Interviewer: An arginine on a loop of this target, the ATP-binding protein of a nitrate ABC transporter from an Acidobacteriota bacterium, sits just ahead of a helix with exposed glycines.

The target sequence is MNGSFMTIPAIPHARIGMIVGLLEQLNDHGGKVDVYKLSQALRFELDDLVPITEAAELLGFVKIESGDLEFRDLGRSVIDGDENAKKAIFRRQIMANVPLVNRIIVELENEDDHRIGRERILKSLEYSFTPEESERQLNTVVDWARYAELFDYDHDADEFFIPETAETA

The starting 70-residue minibinder is MDEKEKKVRDFLEELLEYIDDNDSDSIKYFIEDSDLDRDDLKEVIYAAAKYAEKNDNDAVNLLYYFYFRV

Here is the predicted structure of the unmutated complex.
């Protein structure tokens, strides 16, 4: 049996807008570019750009090899698609590659009102992360899940919830 | 005062108004039609993105998209 806590893989700190912008820049650079050269062209510190490239790789949009960032077919499909196509691709890739999102969905579905408090998720993250990193992980999850229409966040109540437009189990 | 600094400040102030109004079309066109130099425009967009992020404003991802695009 699995222990009382599991190591949760860290999600790279990248907002959806940053990921899409990165893919557009990769396209402008011919579909393959050295990450350091890209950071200089964009006037970013490398440490600020790397998490965004890692998020794109996690979601299956790019390959990072020997410091080169290169499109995968799905990454090109993201920038070629309209907003609905983008959301659909992100939805599938997030569900496939981000276990924390799937865990939150399951926990939400197990509640009668389909709502869970922010602190419940933060407490579970703090088994794997510092409090600061747990906040960053949660913020990234909220950004990705809202864009993908998987679940939303109520700032007044400090709760995650499944909006009416999301898939019901 | 420096005319360039005033221009940048005035640009940011107007951009923040569009963000507060949730006017995504105005945000897009205002950035795309900008005559600010690249460094000033990136700085303004980043400041606007941090503002939107702090206020949980829906424009945050549009602003970070432009931050990478300009």

How do they meet?

Designer: Every structure and binding outcome here is computed, not measured. That arginine, the target's Arg15, pairs with the binder's Glu53. The binder's fourth helix lies across the target's Gly17 and Gly21, settling its Phe68 among hydrophobic side chains. Its third helix meets the target's Ala41 to Arg43. Each step makes replacements in the incumbent, the best binder so far.

Interviewer: Is it favourable to change asparagine 61 to lysine, tyrosine 65 to leucine and phenylalanine 68 to leucine?

Designer: No, it is predicted to be strongly unfavourable, and no reliable pose emerges. In the incumbent, Asn61 hydrogen-bonds to the target's Gly17 backbone and Asp143, Tyr65 covers its Gly17, Val20, Gly21 and Glu24, and Phe68 nestles among its Met18, Leu22, Leu42, Phe44, Leu49 and Ile52. Leucines may fill these spaces poorly, but the replacements cannot be judged separately.

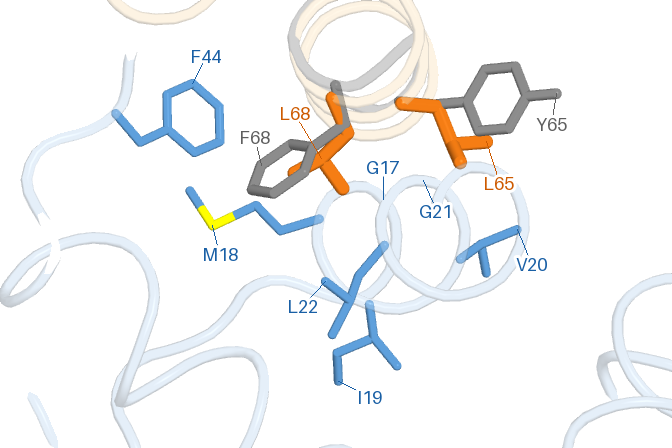
Binder phenylalanine 68 and tyrosine 65 to leucine, overlaid on the earlier pose near target Gly17, Gly21 and Phe44, with old side chains gray, new ones orange and target residues blue. Throughout, dashed lines are the polar contacts of just the one model drawn; the text follows the consensus of the predictions, so the two can differ.

Interviewer: Could arginine 69 to tyrosine boost binding?

Designer: No, predicted binding falls sharply. Tyrosine still leans on the target's Glu24, but trades a salt bridge with its Asp28 for hydrogen bonds to Asp28 and Gln25. The binder's Lys42 also loses a hydrogen bond. A rigid ring may fit badly here, though the contacts hardly explain so large a drop.

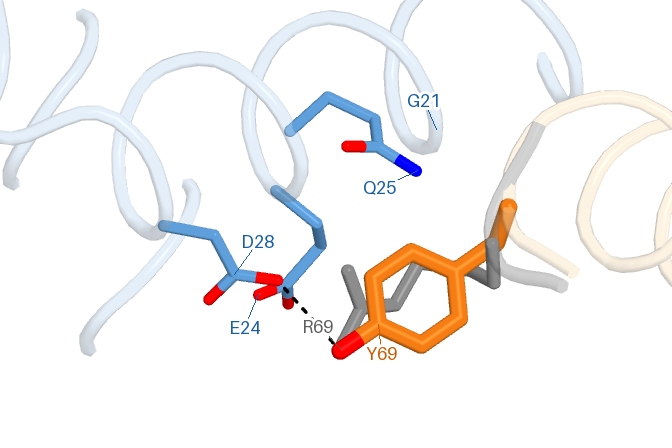
Binder arginine 69 to tyrosine, beside target Glu24, Gln25 and Asp28.

Interviewer: Do arginine 38 to lysine, lysine 42 to glutamate and tyrosine 65 to phenylalanine favour binding or disfavour it?

Designer: They strongly disfavour it in the prediction, leaving no dependable pose. The binder's Arg38 and Lys42 donate hydrogen bonds to the target backbone at Ala41 and Leu42. Glutamate cannot donate that way, and phenylalanine lacks tyrosine's hydroxyl, but the cause is not isolated.

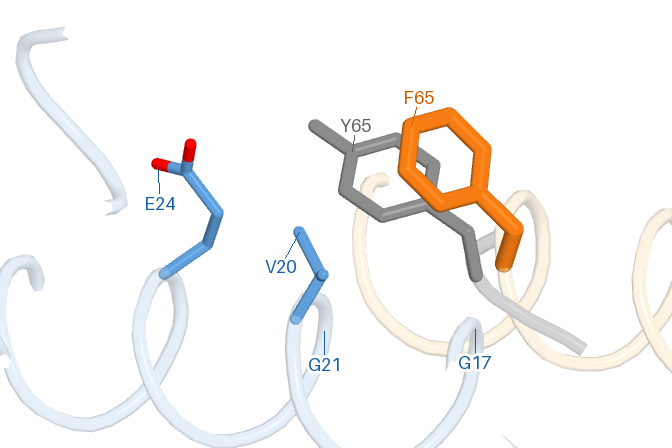
Binder tyrosine 65 to phenylalanine, with target Gly17, Val20, Gly21 and Glu24.

Interviewer: Is glutamate 53 to tyrosine a favourable change?

Designer: No, the forecast is very unfavourable, again without a trustworthy pose. The salt bridge to the target's Arg15 is no longer possible, and I suspect the bulky ring is hard to accommodate.

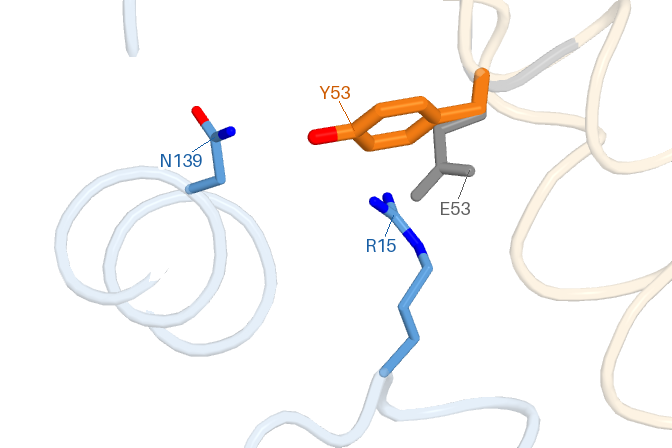
Binder glutamate 53 to tyrosine, overlaid on the earlier pose near target Arg15 and Asn139.

Interviewer: Could aspartate 56 to glutamine strengthen binding?

Designer: No, it is expected to weaken it. The aspartate, on a binder loop, forms a salt bridge with the target's Arg146 and a hydrogen bond with its His155. Glutamine merely rests against His155, suggesting that the negative charge matters.

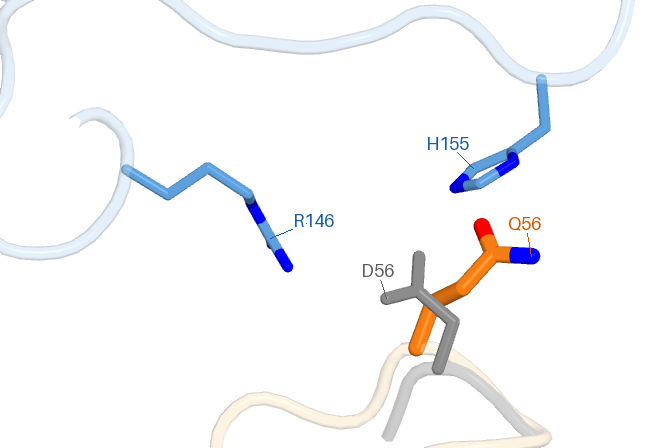
Binder aspartate 56 to glutamine, facing target Arg146 and His155.

Interviewer: Which way does aspartate 39 to threonine push binding?

Designer: Downward, as modelled. This third-helix aspartate lies against the target's Arg43 and pairs with its charge. Threonine offers only a hydrogen bond, probably a poorer substitute.

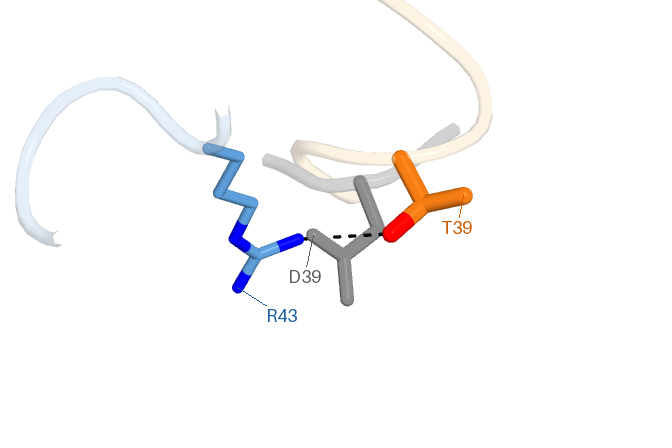
Binder aspartate 39 to threonine, beside target Arg43.

Interviewer: Would glutamate 53 to leucine be favourable?

Designer: It is predicted to be about neutral. Leucine gives up the salt bridge but presses against the target's His13 and Arg15. The pose shifts: the binder's Arg38 and Lys42 lose their hydrogen bonds, while its Tyr46 reaches the target's Phe44, Glu45 and Asp48. Gains may offset losses, so the charge looks dispensable. The starting design remains the incumbent.

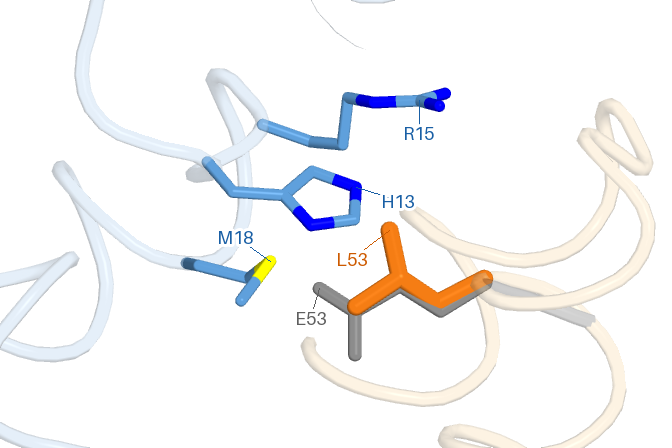
Binder glutamate 53 to leucine, with the old binder overlaid on the new pose near target His13, Arg15 and Met18.

Interviewer: Could tyrosine 67 to leucine boost binding?

Designer: Yes, predicted binding improves, and this becomes the incumbent. Both side chains touch the target's Phe44 from the fourth helix, and the binder's Glu53 now also lies against the target's Arg15. Leucine may fit Phe44 more neatly, and it suits helices, but the contacts say little.

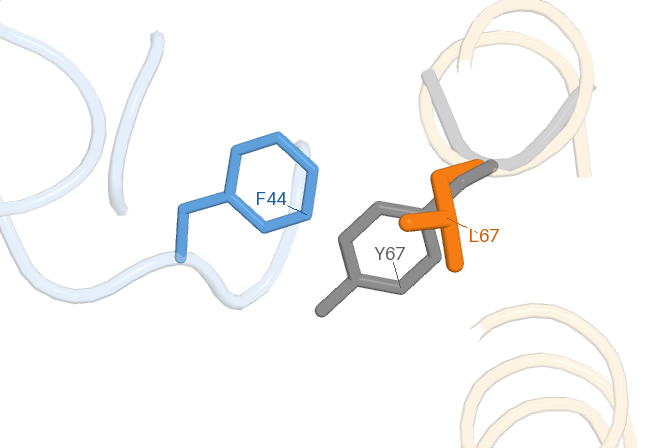
Binder tyrosine 67 to leucine, against target Phe44.

Interviewer: Does arginine 69 to glycine favour binding or disfavour it?

Designer: The prediction disfavours it heavily. Contact with the target's Glu24 and Asp28 disappears. Glycine has no side chain to cover that surface and may also fray the end of the binder's helix.

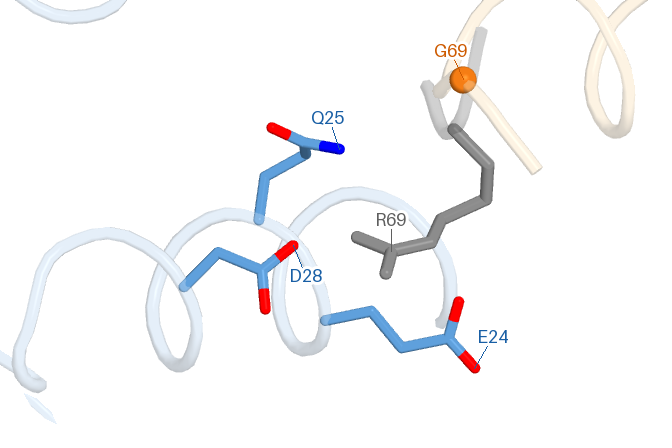
Binder arginine 69 to glycine, near target Glu24, Gln25 and Asp28.

Interviewer: Are arginine 9 to glutamine, arginine 38 to lysine and aspartate 56 to serine favourable together?

Designer: No, they are computed to be highly unfavourable. Binder position 9 stays clear of the target. Lys38 loses arginine's hold on the target's Ala41 and Arg43, and Ser56 only grazes its Arg146 and His155. Two separate anchors loosen, and both may contribute.

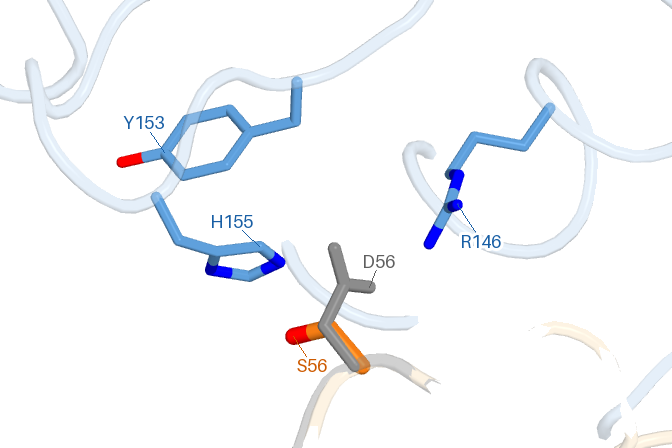
Binder aspartate 56 to serine, near target Arg146, Tyr153 and His155.

Interviewer: Could aspartate 10 to alanine, tyrosine 46 to arginine and arginine 69 to methionine boost binding?

Designer: Yes, modelled binding rises, and all three join Leu67 in the incumbent. The binder's Ala10 makes no lasting target contact, and its Arg46 newly brushes the target's Phe44. Met69 stays against the target's Glu24 without the Asp28 salt bridge. Given the tyrosine and glycine results, a long, flexible side chain may matter more there than charge, though no single replacement can claim the gain.

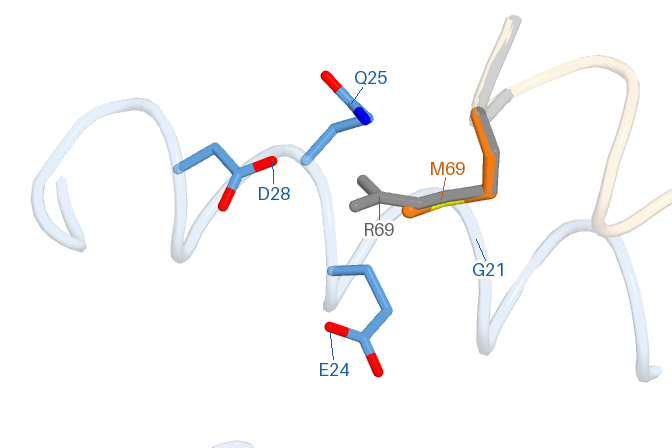
Binder arginine 69 to methionine, with target Gly21, Glu24, Gln25 and Asp28.

Interviewer: Do asparagine 22 to tyrosine, arginine 38 to lysine and lysine 42 to glutamine help or hinder?

Designer: They hinder predicted binding. Binder position 22 remains away from the interface, and Gln42 keeps the hydrogen bond to the target's Leu42. Lys38 loses the bond to its Ala41, a plausible cost, even though the binder's Val70 backbone gains one to the target's Arg43.

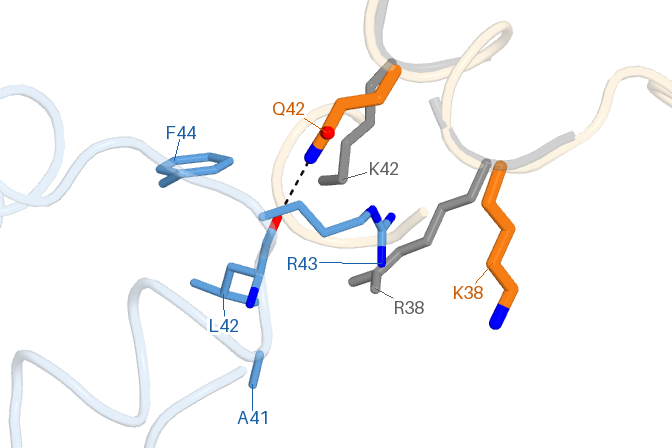
Binder lysine 42 to glutamine and arginine 38 to lysine, along target Ala41 to Phe44.

Interviewer: Is it favourable to combine arginine 38 to lysine, lysine 42 to glutamine and valine 60 to alanine?

Designer: It is roughly neutral in the prediction, so the incumbent stays. The target's Ala41 again loses its bond, but Lys38 now lies firmly against its Arg43, while Ala60 scarcely reaches its Arg15. The binder's Phe68 adds contact with the target's Gln25, and the Val70 bond reappears. These may compensate, but the contacts do not settle why this fares better than the previous step.

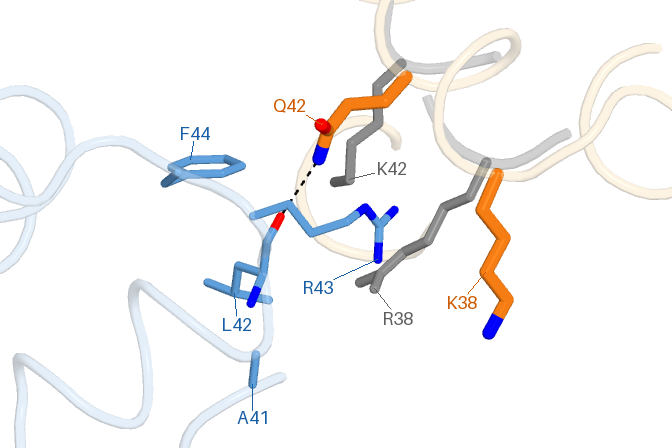
Binder arginine 38 to lysine and lysine 42 to glutamine, beside target Ala41, Leu42, Arg43 and Phe44.

Interviewer: Could lysine 42 to glutamine alone boost binding?

Designer: No, binding is expected to stay level, and it is not carried forward. Glutamine stops leaning on the target's Arg43 but keeps the bond to its Leu42 backbone. A hydrogen-bond donor seems sufficient, charged or not.

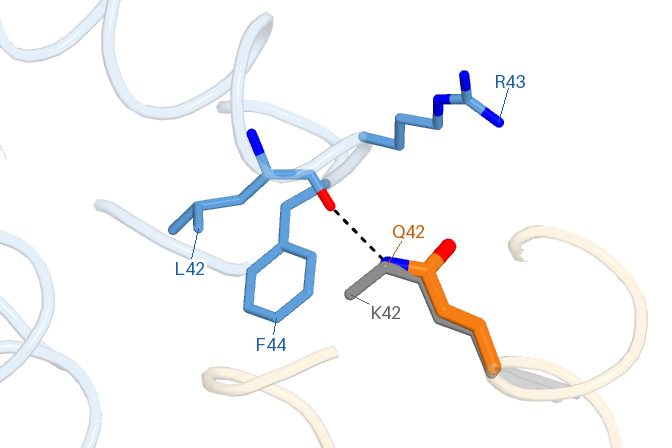
Binder lysine 42 to glutamine, with target Leu42, Arg43 and Phe44.

Interviewer: Do arginine 38 to aspartate, lysine 42 to aspartate and tyrosine 64 to aspartate favour binding?

Designer: They disfavour it, as computed. Asp64 gains a salt bridge with the target's Arg15, but the bonds to its Ala41 and Leu42 backbone vanish. The binder's Asn61 also loses packing against the target's Ile16 and Gly17 and its bond to Asp143. Matching the target's arginines with acids apparently does not repay those losses.

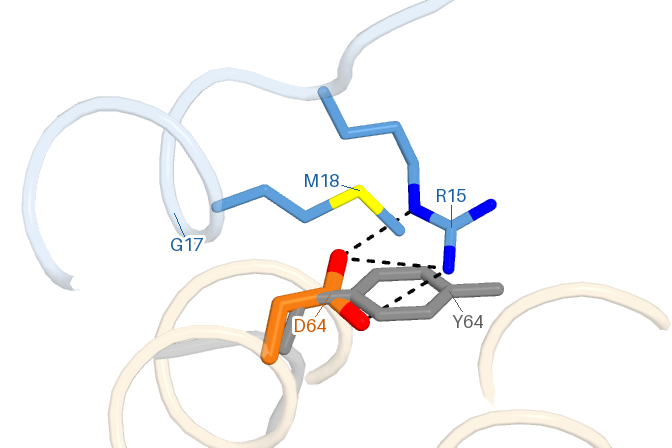
Binder tyrosine 64 to aspartate, near target Arg15, Gly17 and Met18.

Interviewer: Is arginine 38 to threonine a favourable change?

Designer: No, it is predicted to be unfavourable. Threonine still touches the target's Arg43 and removes a close pairing of positive charges, but seems too short to bond with its Ala41 backbone.

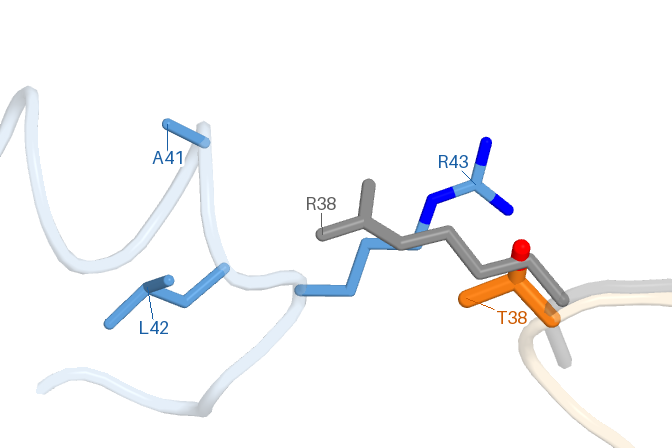
Binder arginine 38 to threonine, with target Ala41, Leu42 and Arg43.

Interviewer: Could arginine 38 to lysine alone boost binding?

Designer: No, modelled binding declines. Lysine keeps the charge, yet misses the target's Ala41 and only skims its Arg43. I infer that arginine's reach and flat, hydrogen-bonding tip count for more than its charge.

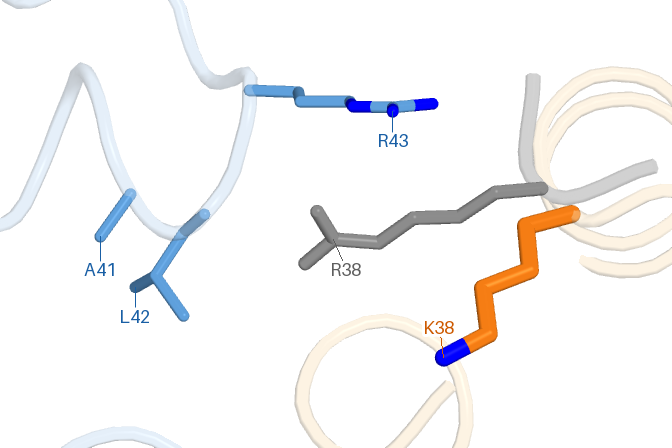
Binder arginine 38 to lysine, near target Ala41, Leu42 and Arg43.

Interviewer: Does lysine 28 to valine favour binding or disfavour it?

Designer: Neither, the prediction suggests, and the incumbent stands. This position in the binder's second helix has no lasting target contact with either side chain.

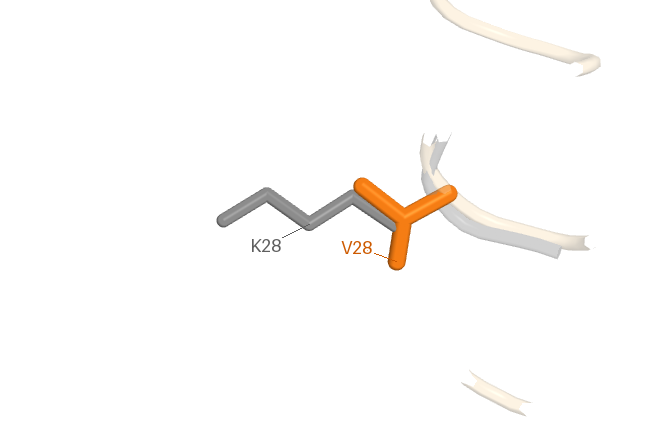
Binder lysine 28 to valine, with no target residue close enough to draw.

Interviewer: Are lysine 28 to isoleucine, aspartate 56 to serine and asparagine 61 to aspartate favourable?

Designer: No, they are expected to be unfavourable. Binder position 28 remains remote, and Ser56 forfeits the salt bridge to the target's Arg146. Asp61 gains one with its Arg15 but loses Ile16 and Asp143, whose negative charge now also lies near the binder's Glu53. Either interface replacement could be responsible.

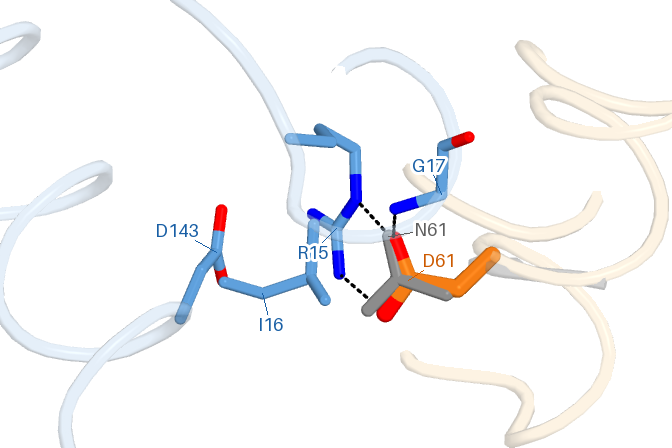
Binder asparagine 61 to aspartate, among target Arg15, Ile16, Gly17 and Asp143.

Interviewer: Which design is best overall?

Designer: The incumbent carrying aspartate 10 to alanine, tyrosine 46 to arginine, tyrosine 67 to leucine and arginine 69 to methionine. Its predicted binding is far better than the start's, with a confidently modelled interface.

Its sequence is MDEKEKKVRAFLEELLEYIDDNDSDSIKYFIEDSDLDRDDLKEVIRAAAKYAEKNDNDAVNLLYYFLFMV

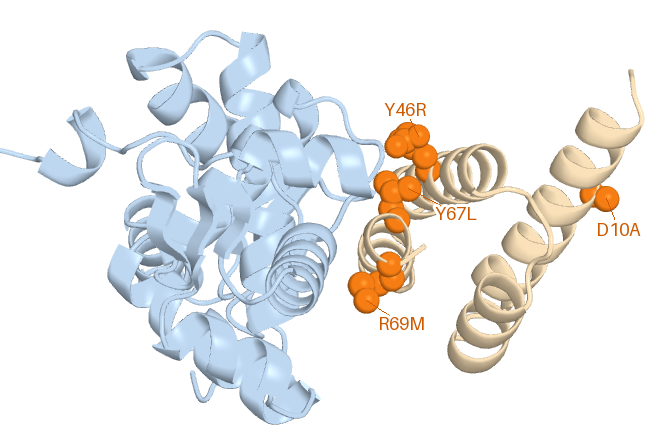
The final complex, with the target pale blue, the binder pale orange and side chains differing from the start as orange spheres.

Interviewer: What does this target want from a binder?

Designer: The predictions favour a helix laid over the target's exposed glycines. The binder's Asn61 supplies hydrogen bonds, Tyr64 and Tyr65 cover the surface, and Phe68 fills the hydrophobic hollow, though none of these is tested alone. Leucine at binder position 67 suits the target's Phe44, and a long, flexible side chain at 69 appears to suit its Glu24.

Around that core, they favour binder aspartates at 39 and 56 for the target's Arg43 and Arg146, with arginine at 38 and a donor such as lysine or glutamine at 42 for the target backbone. Binder position 53 tolerates glutamate or leucine beside the target's Arg15. They disfavour tyrosine at 53, tyrosine or glycine at 69, neutralising either aspartate, and giving up backbone hydrogen bonds merely to match charges.